The starting design is a helical minibinder of 92 residues that lies across the β-strands of its target, a DUF3168 domain-containing protein from Hyphomicrobiales.

Target sequence, possibly one domain of the protein: MTVKDIRPALRAFLLADSVISTAVGGARVYPTKMAQGVTAESLVYNLISEVGDVHTEGPDGLCSARIQVDAYATTADAAMALALQVKDRLFGYRGTMGSGGNAVTVQGVFLGGTGRTEFDDIAQMHRVSRDFLVGFEDRG

Starting binder sequence: SSEERIKELQDKEYNKYMKKQGQLGESEDPEKELEELAKALDKIENGEKYQKKIDSAEDPELKSKLKFMKRMAALARELIAEELRERRERKQ

Predicted complex (target, then binder):
Amino acid sequence: MTVKDIRPALRAFLLADSVISTAVGGARVYPTKMAQGVTAESLVYNLISEVGDVHTEGPDGLCSARIQVDAYATTADAAMALALQVKDRLFGYRGTMGSGGNAVTVQGVFLGGTGRTEFDDIAQMHRVSRDFLVGFEDRG
Amino acid sequence: SSEERIKELQDKEYNKYMKKQGQLGESEDPEKELEELAKALDKIENGEKYQKKIDSAEDPELKSKLKFMKRMAALARELIAEELRERRERKQ
């Protein structure tokens, strides 16, 4: 049984939104951690866990992934604005994420919490973090 | 069609969840937002209306997807409970 990777689909889905894409310069969406030296608005996404019901329940497997998305910016207001764009893009989405061989069918997106505001002393940037729970079909 | 009916049923309960979140907007009180989200998710996870839709579904695909959404709501509620617990511990 082949489990699809939601991460490239998620990145493509976020960048396909023109407001998000413009804010992050068309490319500043990073897995796990920001690139070193970044001081502009950016997103970081991290796959925290997967809860696999997948291969024990039949051929059309359904997966859920807990994903944290961090919105970074040089001001608190800008970080919150970017985080809200991400929430509006993801929350409640049902449909295809990504394209071609990376396409993933999403059954729904639940919020796993609030936008948590912090100042990241290492990055010297404001950050708003939120967890999402993404349900998707891992075959197909 | 069966797929359109499945989408309508799923969208109804899912739309209630989304509407609750939209009413909260930006969090001015994170603990209250988390409590309201938890209440909305509880209706999907433990509510009699949602369970009756699962029990009465004859189409195996519909029944499977409704059960999956119930399981996702349960997982989301656990994440929310974790954040609530962490926030309350920071205030002590």

Binder helix 5 runs along the strands, with F68, M72, L75 and L79 covering a surface that includes target L62, G135, F110, L133 and R66, while binder E83 and R87 hydrogen-bond to target T114. From helix 2, Y14, Y17, M18 and Q21 meet the target around F91, G92, F110 and L111. All structures and outcomes here come from a prediction model's assessment of the interface, and none has been confirmed by experiment. Each candidate is made from the running best and compared with it.

Candidate 1, Y14F with R71G, is predicted to impair binding. In helix 2, phenylalanine still rests against target G92, R94 and F110, but without a hydroxyl it loses the hydrogen bonds to the backbone of G92 and V109. Binder R71 has no steady contact here, though glycine may loosen helix 5. Either substitution could be responsible, and neither is kept.

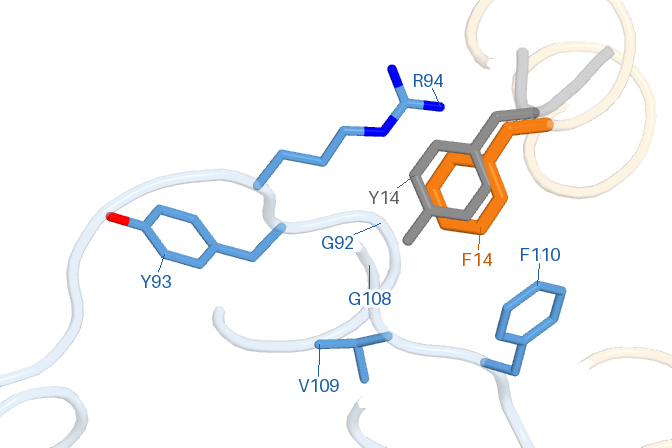
Y14F near target G92, R94, V109 and F110, with the old side chain gray, the new one orange and target residues blue. The close-ups each come from a single predicted structure, whose polar contacts are dashed; the description keeps to bonds found in a majority of the models.

Candidate 2, K7R with D11P, is predicted to improve binding. Binder K7 only grazes target R94, while D11, in the loop before helix 2, forms a salt bridge with it. Neither replacement holds a steady contact, so these positions offer no direct explanation. Proline may reshape the loop, since binder L37 and I44 now reach target L111 and F110 as binder Y17 lets go. Both substitutions enter the running best.

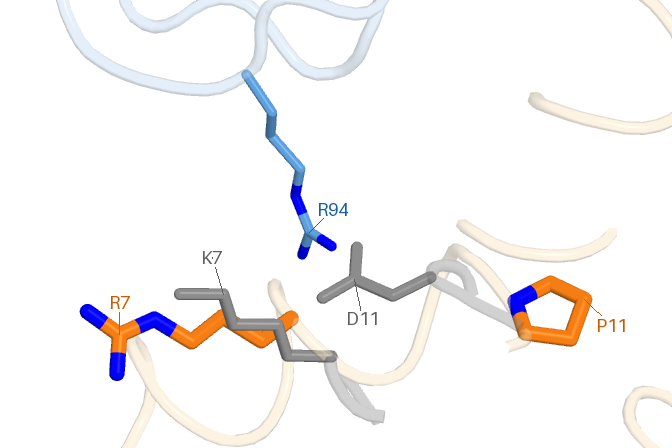
D11P and K7R, shown with target R94.

Candidate 3 combines Y17L, F68L, L75E and R90K, and the set is predicted to improve binding. Binder L17 touches target F110, where tyrosine no longer had a steady contact. In helix 5, the smaller L68 keeps target L62, Q107 and G135 but releases D53 and C63. Binder E75 stays against target L133 and adds a hydrogen bond to S64, so glutamate plausibly suits a spot where nonpolar and polar groups meet. Position 90 remains off the interface. The pose shifts, and no substitution can be credited alone. All four are carried forward.

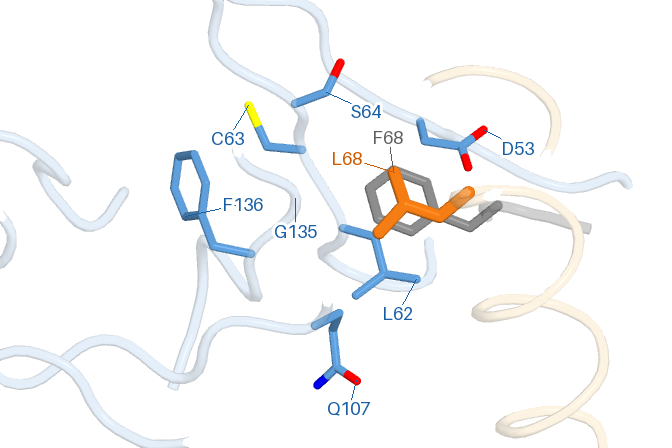
F68L among target D53, L62, C63, Q107 and G135.

Q21I and L79Q make up candidate 4, which is predicted to impair binding greatly. Binder Q21 lies against target F91, F110 and L111, bonding to the L111 backbone and, through its own backbone, to target K87. Isoleucine retains only F91. Binder Q79 adds hydrogen bonds to target R66, D131 and the G112 backbone, but extra bonds on paper evidently need not make a better interface. The pair is dropped.

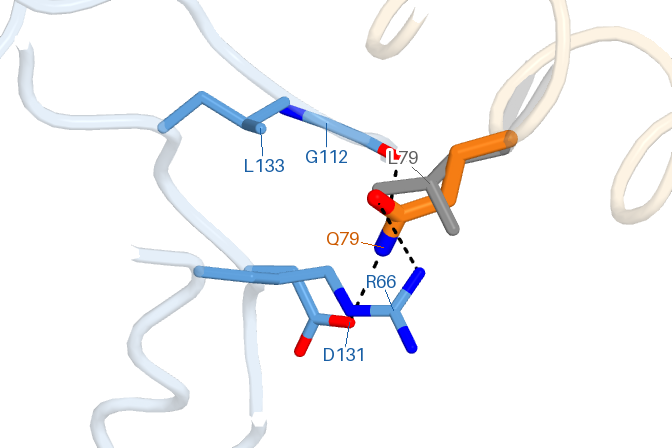
L79Q beside target R66, G112, D131 and L133.

With G22L, N46D, K70Q and L79F, candidate 5 is predicted to impair binding severely. Leucine at binder position 22 trades a backbone hydrogen bond to target K87 for contact with D88, a poor partner for a nonpolar group. Binder F79 keeps target R66 and G112 and adds L133, while positions 46 and 70 stay clear. The added bulk may be what moves the pose. None is retained.

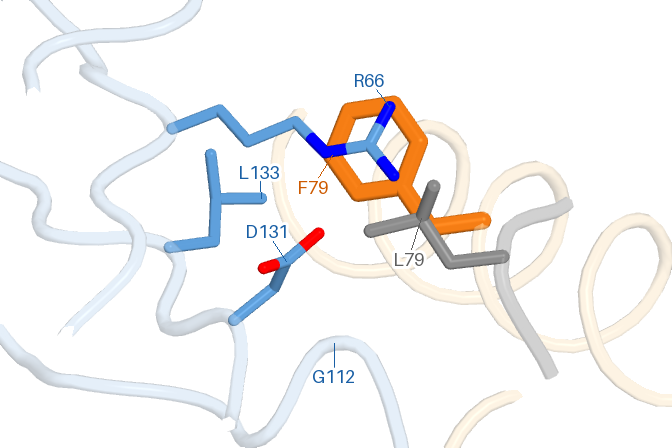
L79F with target R66, G112, D131 and L133.

Candidate 6 pairs L9Y with Q21I and is predicted to impair binding. In helix 1, the backbone hydrogen bond from L9 to target R94 gives way to simple packing. Binder I21 again touches only target F91, and the pose shifts. Isoleucine has no side-chain amide to offer the target backbone, which may account for part of the loss. The running best stands.

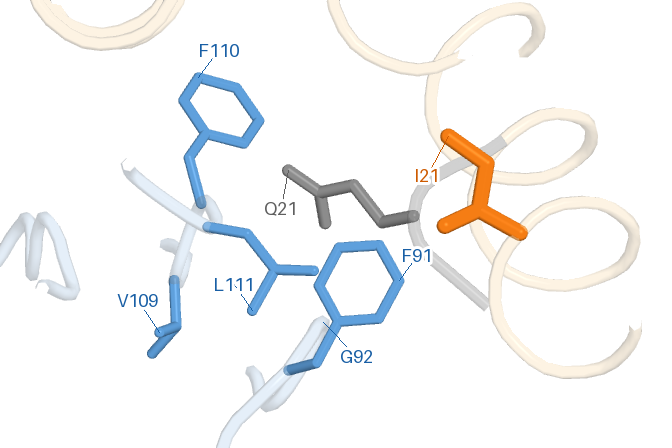
Q21I near target F91, F110 and L111.

In candidate 7, L9V, Q21L, L24Q and R71K together are predicted to impair binding. In an altered pose, binder positions 21 and 24 lose their steady contacts, including backbone bonds to target K87, and V9 merely brushes target R94. Binder R71 forms a salt bridge with target D53 in the running best, which lysine fails to reproduce despite its matching charge. All four are discarded.

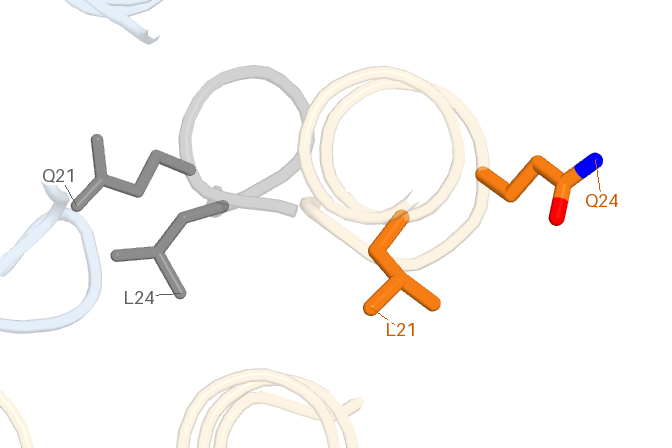
Q21L and L24Q, with the old binder laid onto the new pose and no target residue near enough to draw.

Candidate 8 carries L9R and L17I and is predicted to impair binding. Binder R9 loses contact with target R94, perhaps in part because both are positive. Binder I17 still meets target F110, although a β-branched side chain generally suits a helix less well than leucine. Nearby, binder Q21 loses its backbone bond to target K87. Neither substitution is adopted.

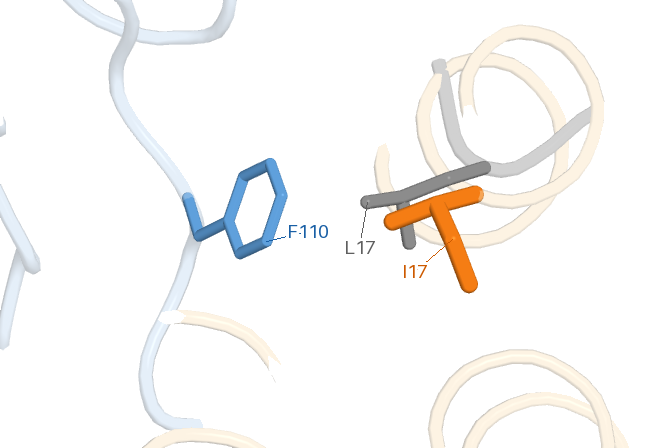
L17I next to target F110.

M18T, K65M, M69Q and A76K, combined in candidate 9, are predicted to impair binding sharply. Beforehand, binder M18 and M69 touch target F110, K65 touches target Q107, and A76 skims target F110, L111 and L133. Afterwards the binder cannot be placed reliably, so its new contacts are unknown. Putting polar groups and a long, charged lysine on this nonpolar patch is a plausible cause. The set is rejected.

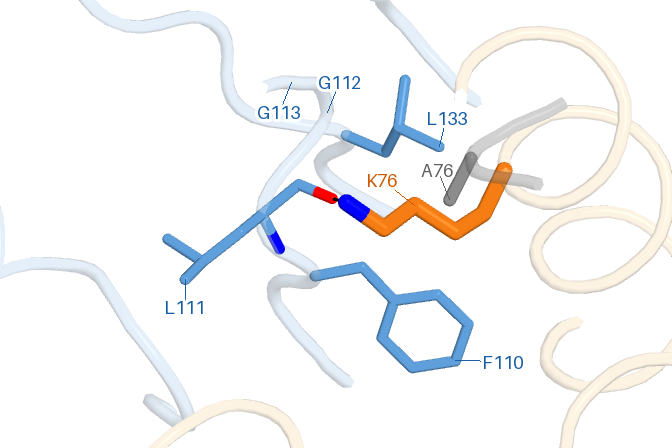
A76K, shown with target F110, L111, G112 and L133.

Candidate 10, Q21V with L34H, is predicted to impair binding greatly. Binder V21 preserves contact with target K87, F91 and L111 but gives up F110 and the hydrogen bond to the L111 backbone. From helix 3, H34 adds a hydrogen bond to target T114. Further off, binder E75 parts from target S64, so the cost may extend beyond the substituted sites. The running best is unchanged.

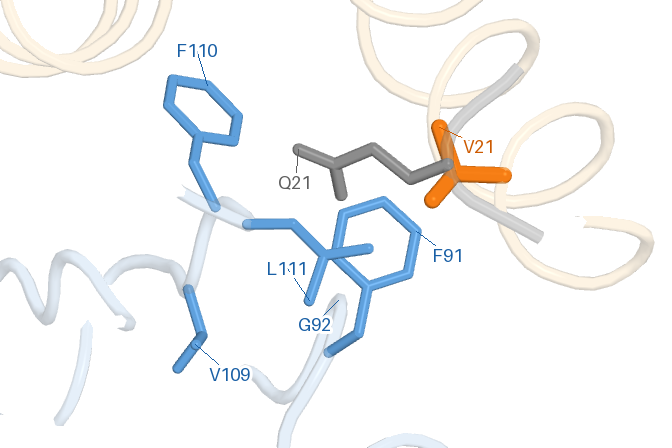
Q21V beside target F91, F110 and L111.

Candidate 11 restores two starting residues through L68F and E75L, a move predicted to impair binding strongly. Binder F68 touches the same target residues as leucine, whereas L75 loses the hydrogen bond to target S64 and hardly reaches L133. This supports the value of the helix 5 pair from candidate 3. The contacts point toward E75, though the two are not tested apart. L68 and E75 stay.

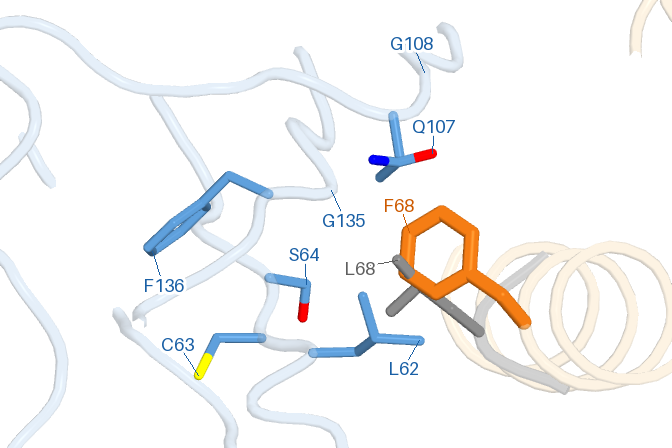
L68F against target L62, Q107 and G135.

With L9Q and M72A, candidate 12 is predicted to impair binding severely. Binder M72 spans target F110, L133, V134 and G135, but alanine reaches only F110. A long, flexible side chain can fill the space above a strand glycine, and shortening it probably leaves a gap mid-interface. Binder Q9 also loses target R94, so the blame may be shared. Both are dropped.

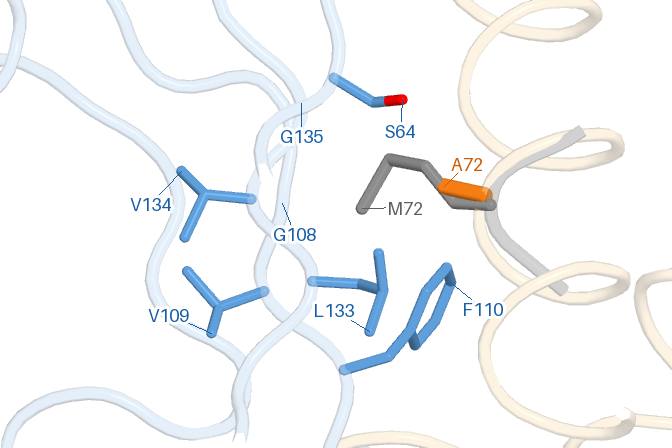
M72A over target F110, L133, V134 and G135.

Candidate 13 brings M18W, G22L, R71H and M72I, which together are predicted to impair binding greatly. In a shifted pose, binder position 18 moves from target F110 to F91, and position 22 from target K87 to D88. Binder H71 leans on target H55 in place of the D53 salt bridge. Binder I72 is nonpolar yet misses target L133 and V134, suggesting that reach and shape matter there too. None is kept.

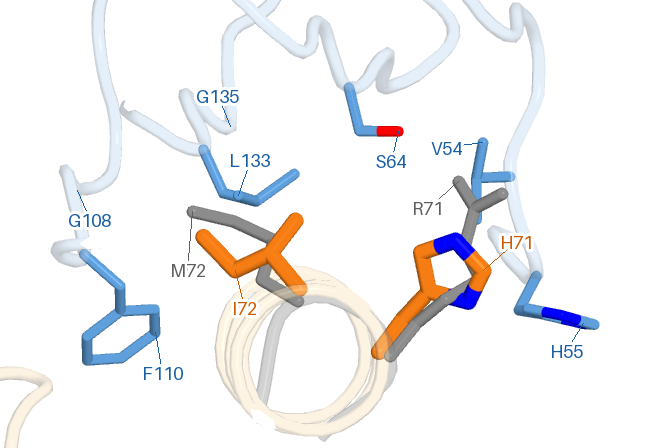
M72I and R71H with target H55, F110, L133 and G135.

Q21D, G22F, L68F and L79H form candidate 14, predicted to impair binding by a wide margin. The shorter binder D21 leaves target F91, F110 and L111 and only grazes K87, although F22 keeps its own backbone bond to that lysine. Binder F68 exchanges target Q107 for C63 and S64, and H79 gains a hydrogen bond to target R66. With the pose shifting as well, the causes are hard to separate. The running best holds.

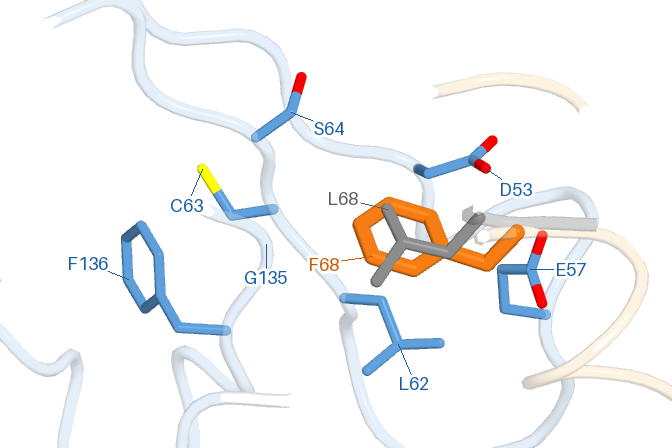
L68F near target L62, C63, S64 and G135.

Candidate 15 reverses two helix 5 charges with E75R and E83K and is predicted to impair binding strongly. Binder R75 still lies on target L133 but has no bond to S64. Binder E83 bonds to both the side chain and backbone of target T114, whereas lysine loses that grip and sits close to the positive R116. With target R66 also in the area, acidic residues seem the better match, and both glutamates remain.

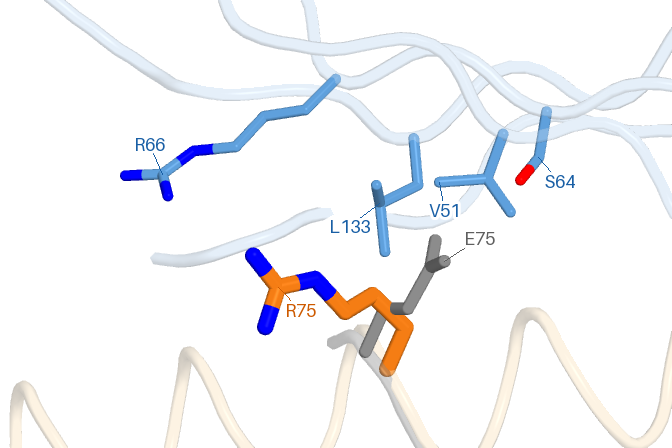
E75R among target V51, S64, R66 and L133.

In candidate 16, Q21I and E75L are predicted to impair binding sharply. Both swap a polar side chain for a nonpolar one, removing the hydrogen bonds to the target's L111 backbone and S64. Neither packs better in return: in the shifted pose, binder I21 meets only target F91 and L75 scarcely touches target L133. The pair is set aside.

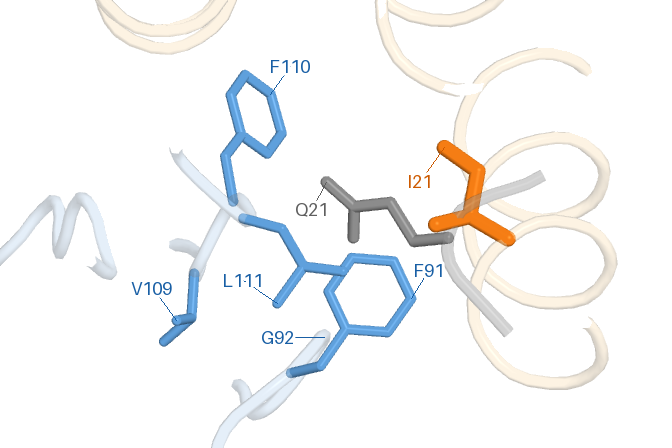
Q21I alongside target F91, F110 and L111.

Candidate 17, with L68I, A73S, L79K and E83K, is predicted to impair binding severely. All lie in helix 5, and no dependable pose emerges from which to read new contacts. In the running best, binder L79 rests on target R66 and E83 holds target T114, close to R116, so repulsion between the lysines and these arginines is a reasonable guess. Nothing is carried forward.

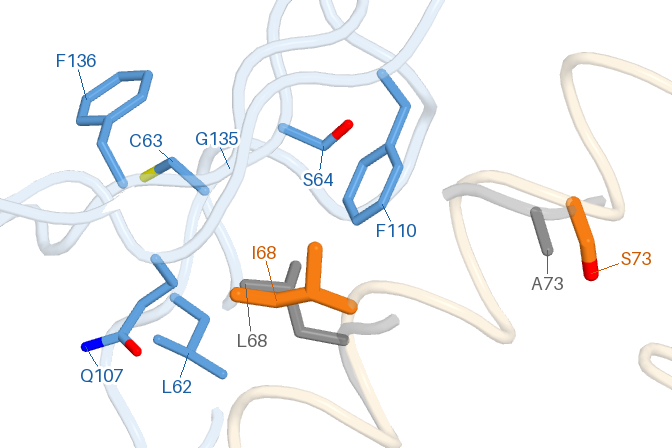
L68I and A73S with target L62, Q107, F110 and G135.

L9F, M18I, Q21V and E26D give candidate 18, which is predicted to impair binding. Binder F9 contacts target R94 and Q107 without the former backbone bond. Binder I18 and V21 both leave target F110 and lie on F91, and the bond to the L111 backbone disappears. In the binder's loop, D26 gains salt bridges to target K87 and R130, apparently too little to compensate. The set is not adopted.

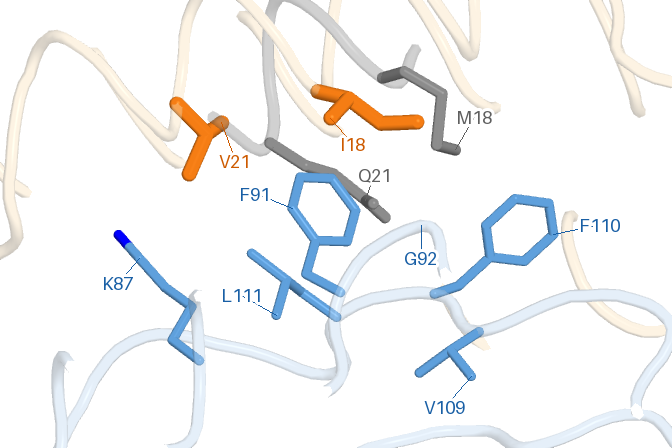
Q21V and M18I near target K87, F91, G92 and F110.

The best design overall is candidate 3, carrying K7R, D11P, Y17L, F68L, L75E and R90K. Together these are predicted to improve binding greatly over the start, and the interface is modelled with confidence.

Final binder sequence: SSEERIRELQPKEYNKLMKKQGQLGESEDPEKELEELAKALDKIENGEKYQKKIDSAEDPELKSKLKLMKRMAAEARELIAEELRERREKKQ

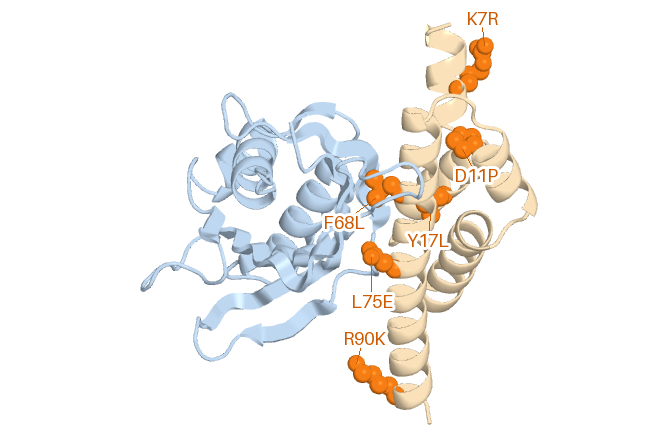
The final complex, with the target pale blue, the binder pale orange and side chains that differ from the start as orange spheres.

The predictions favor a binder that covers target F110, L133 and G135 with nonpolar side chains and surrounds them with specific hydrogen bonds. On binder helix 5, that means a long methionine at 72, leucines at 68 and 79, glutamates at 75 and 83 for target S64 and T114, and arginine at 71 for target D53. On helix 2, Y14, L17 and M18 gather around target F110, Q21 offers an amide to the target's L111 backbone, and the binder backbone around G22 meets target K87.

The predictions disfavor replacing binder Q21 with nonpolar residues or aspartate, adding bulk at 22, shortening or branching 72, making the cover over target F110 polar, and placing positive charge at 75, 76, 79 or 83. New polar contacts at 26, 34 or 79 do not rescue candidates that lose existing ones. Because every candidate changes several residues, these preferences are inferred from combinations rather than established one position at a time.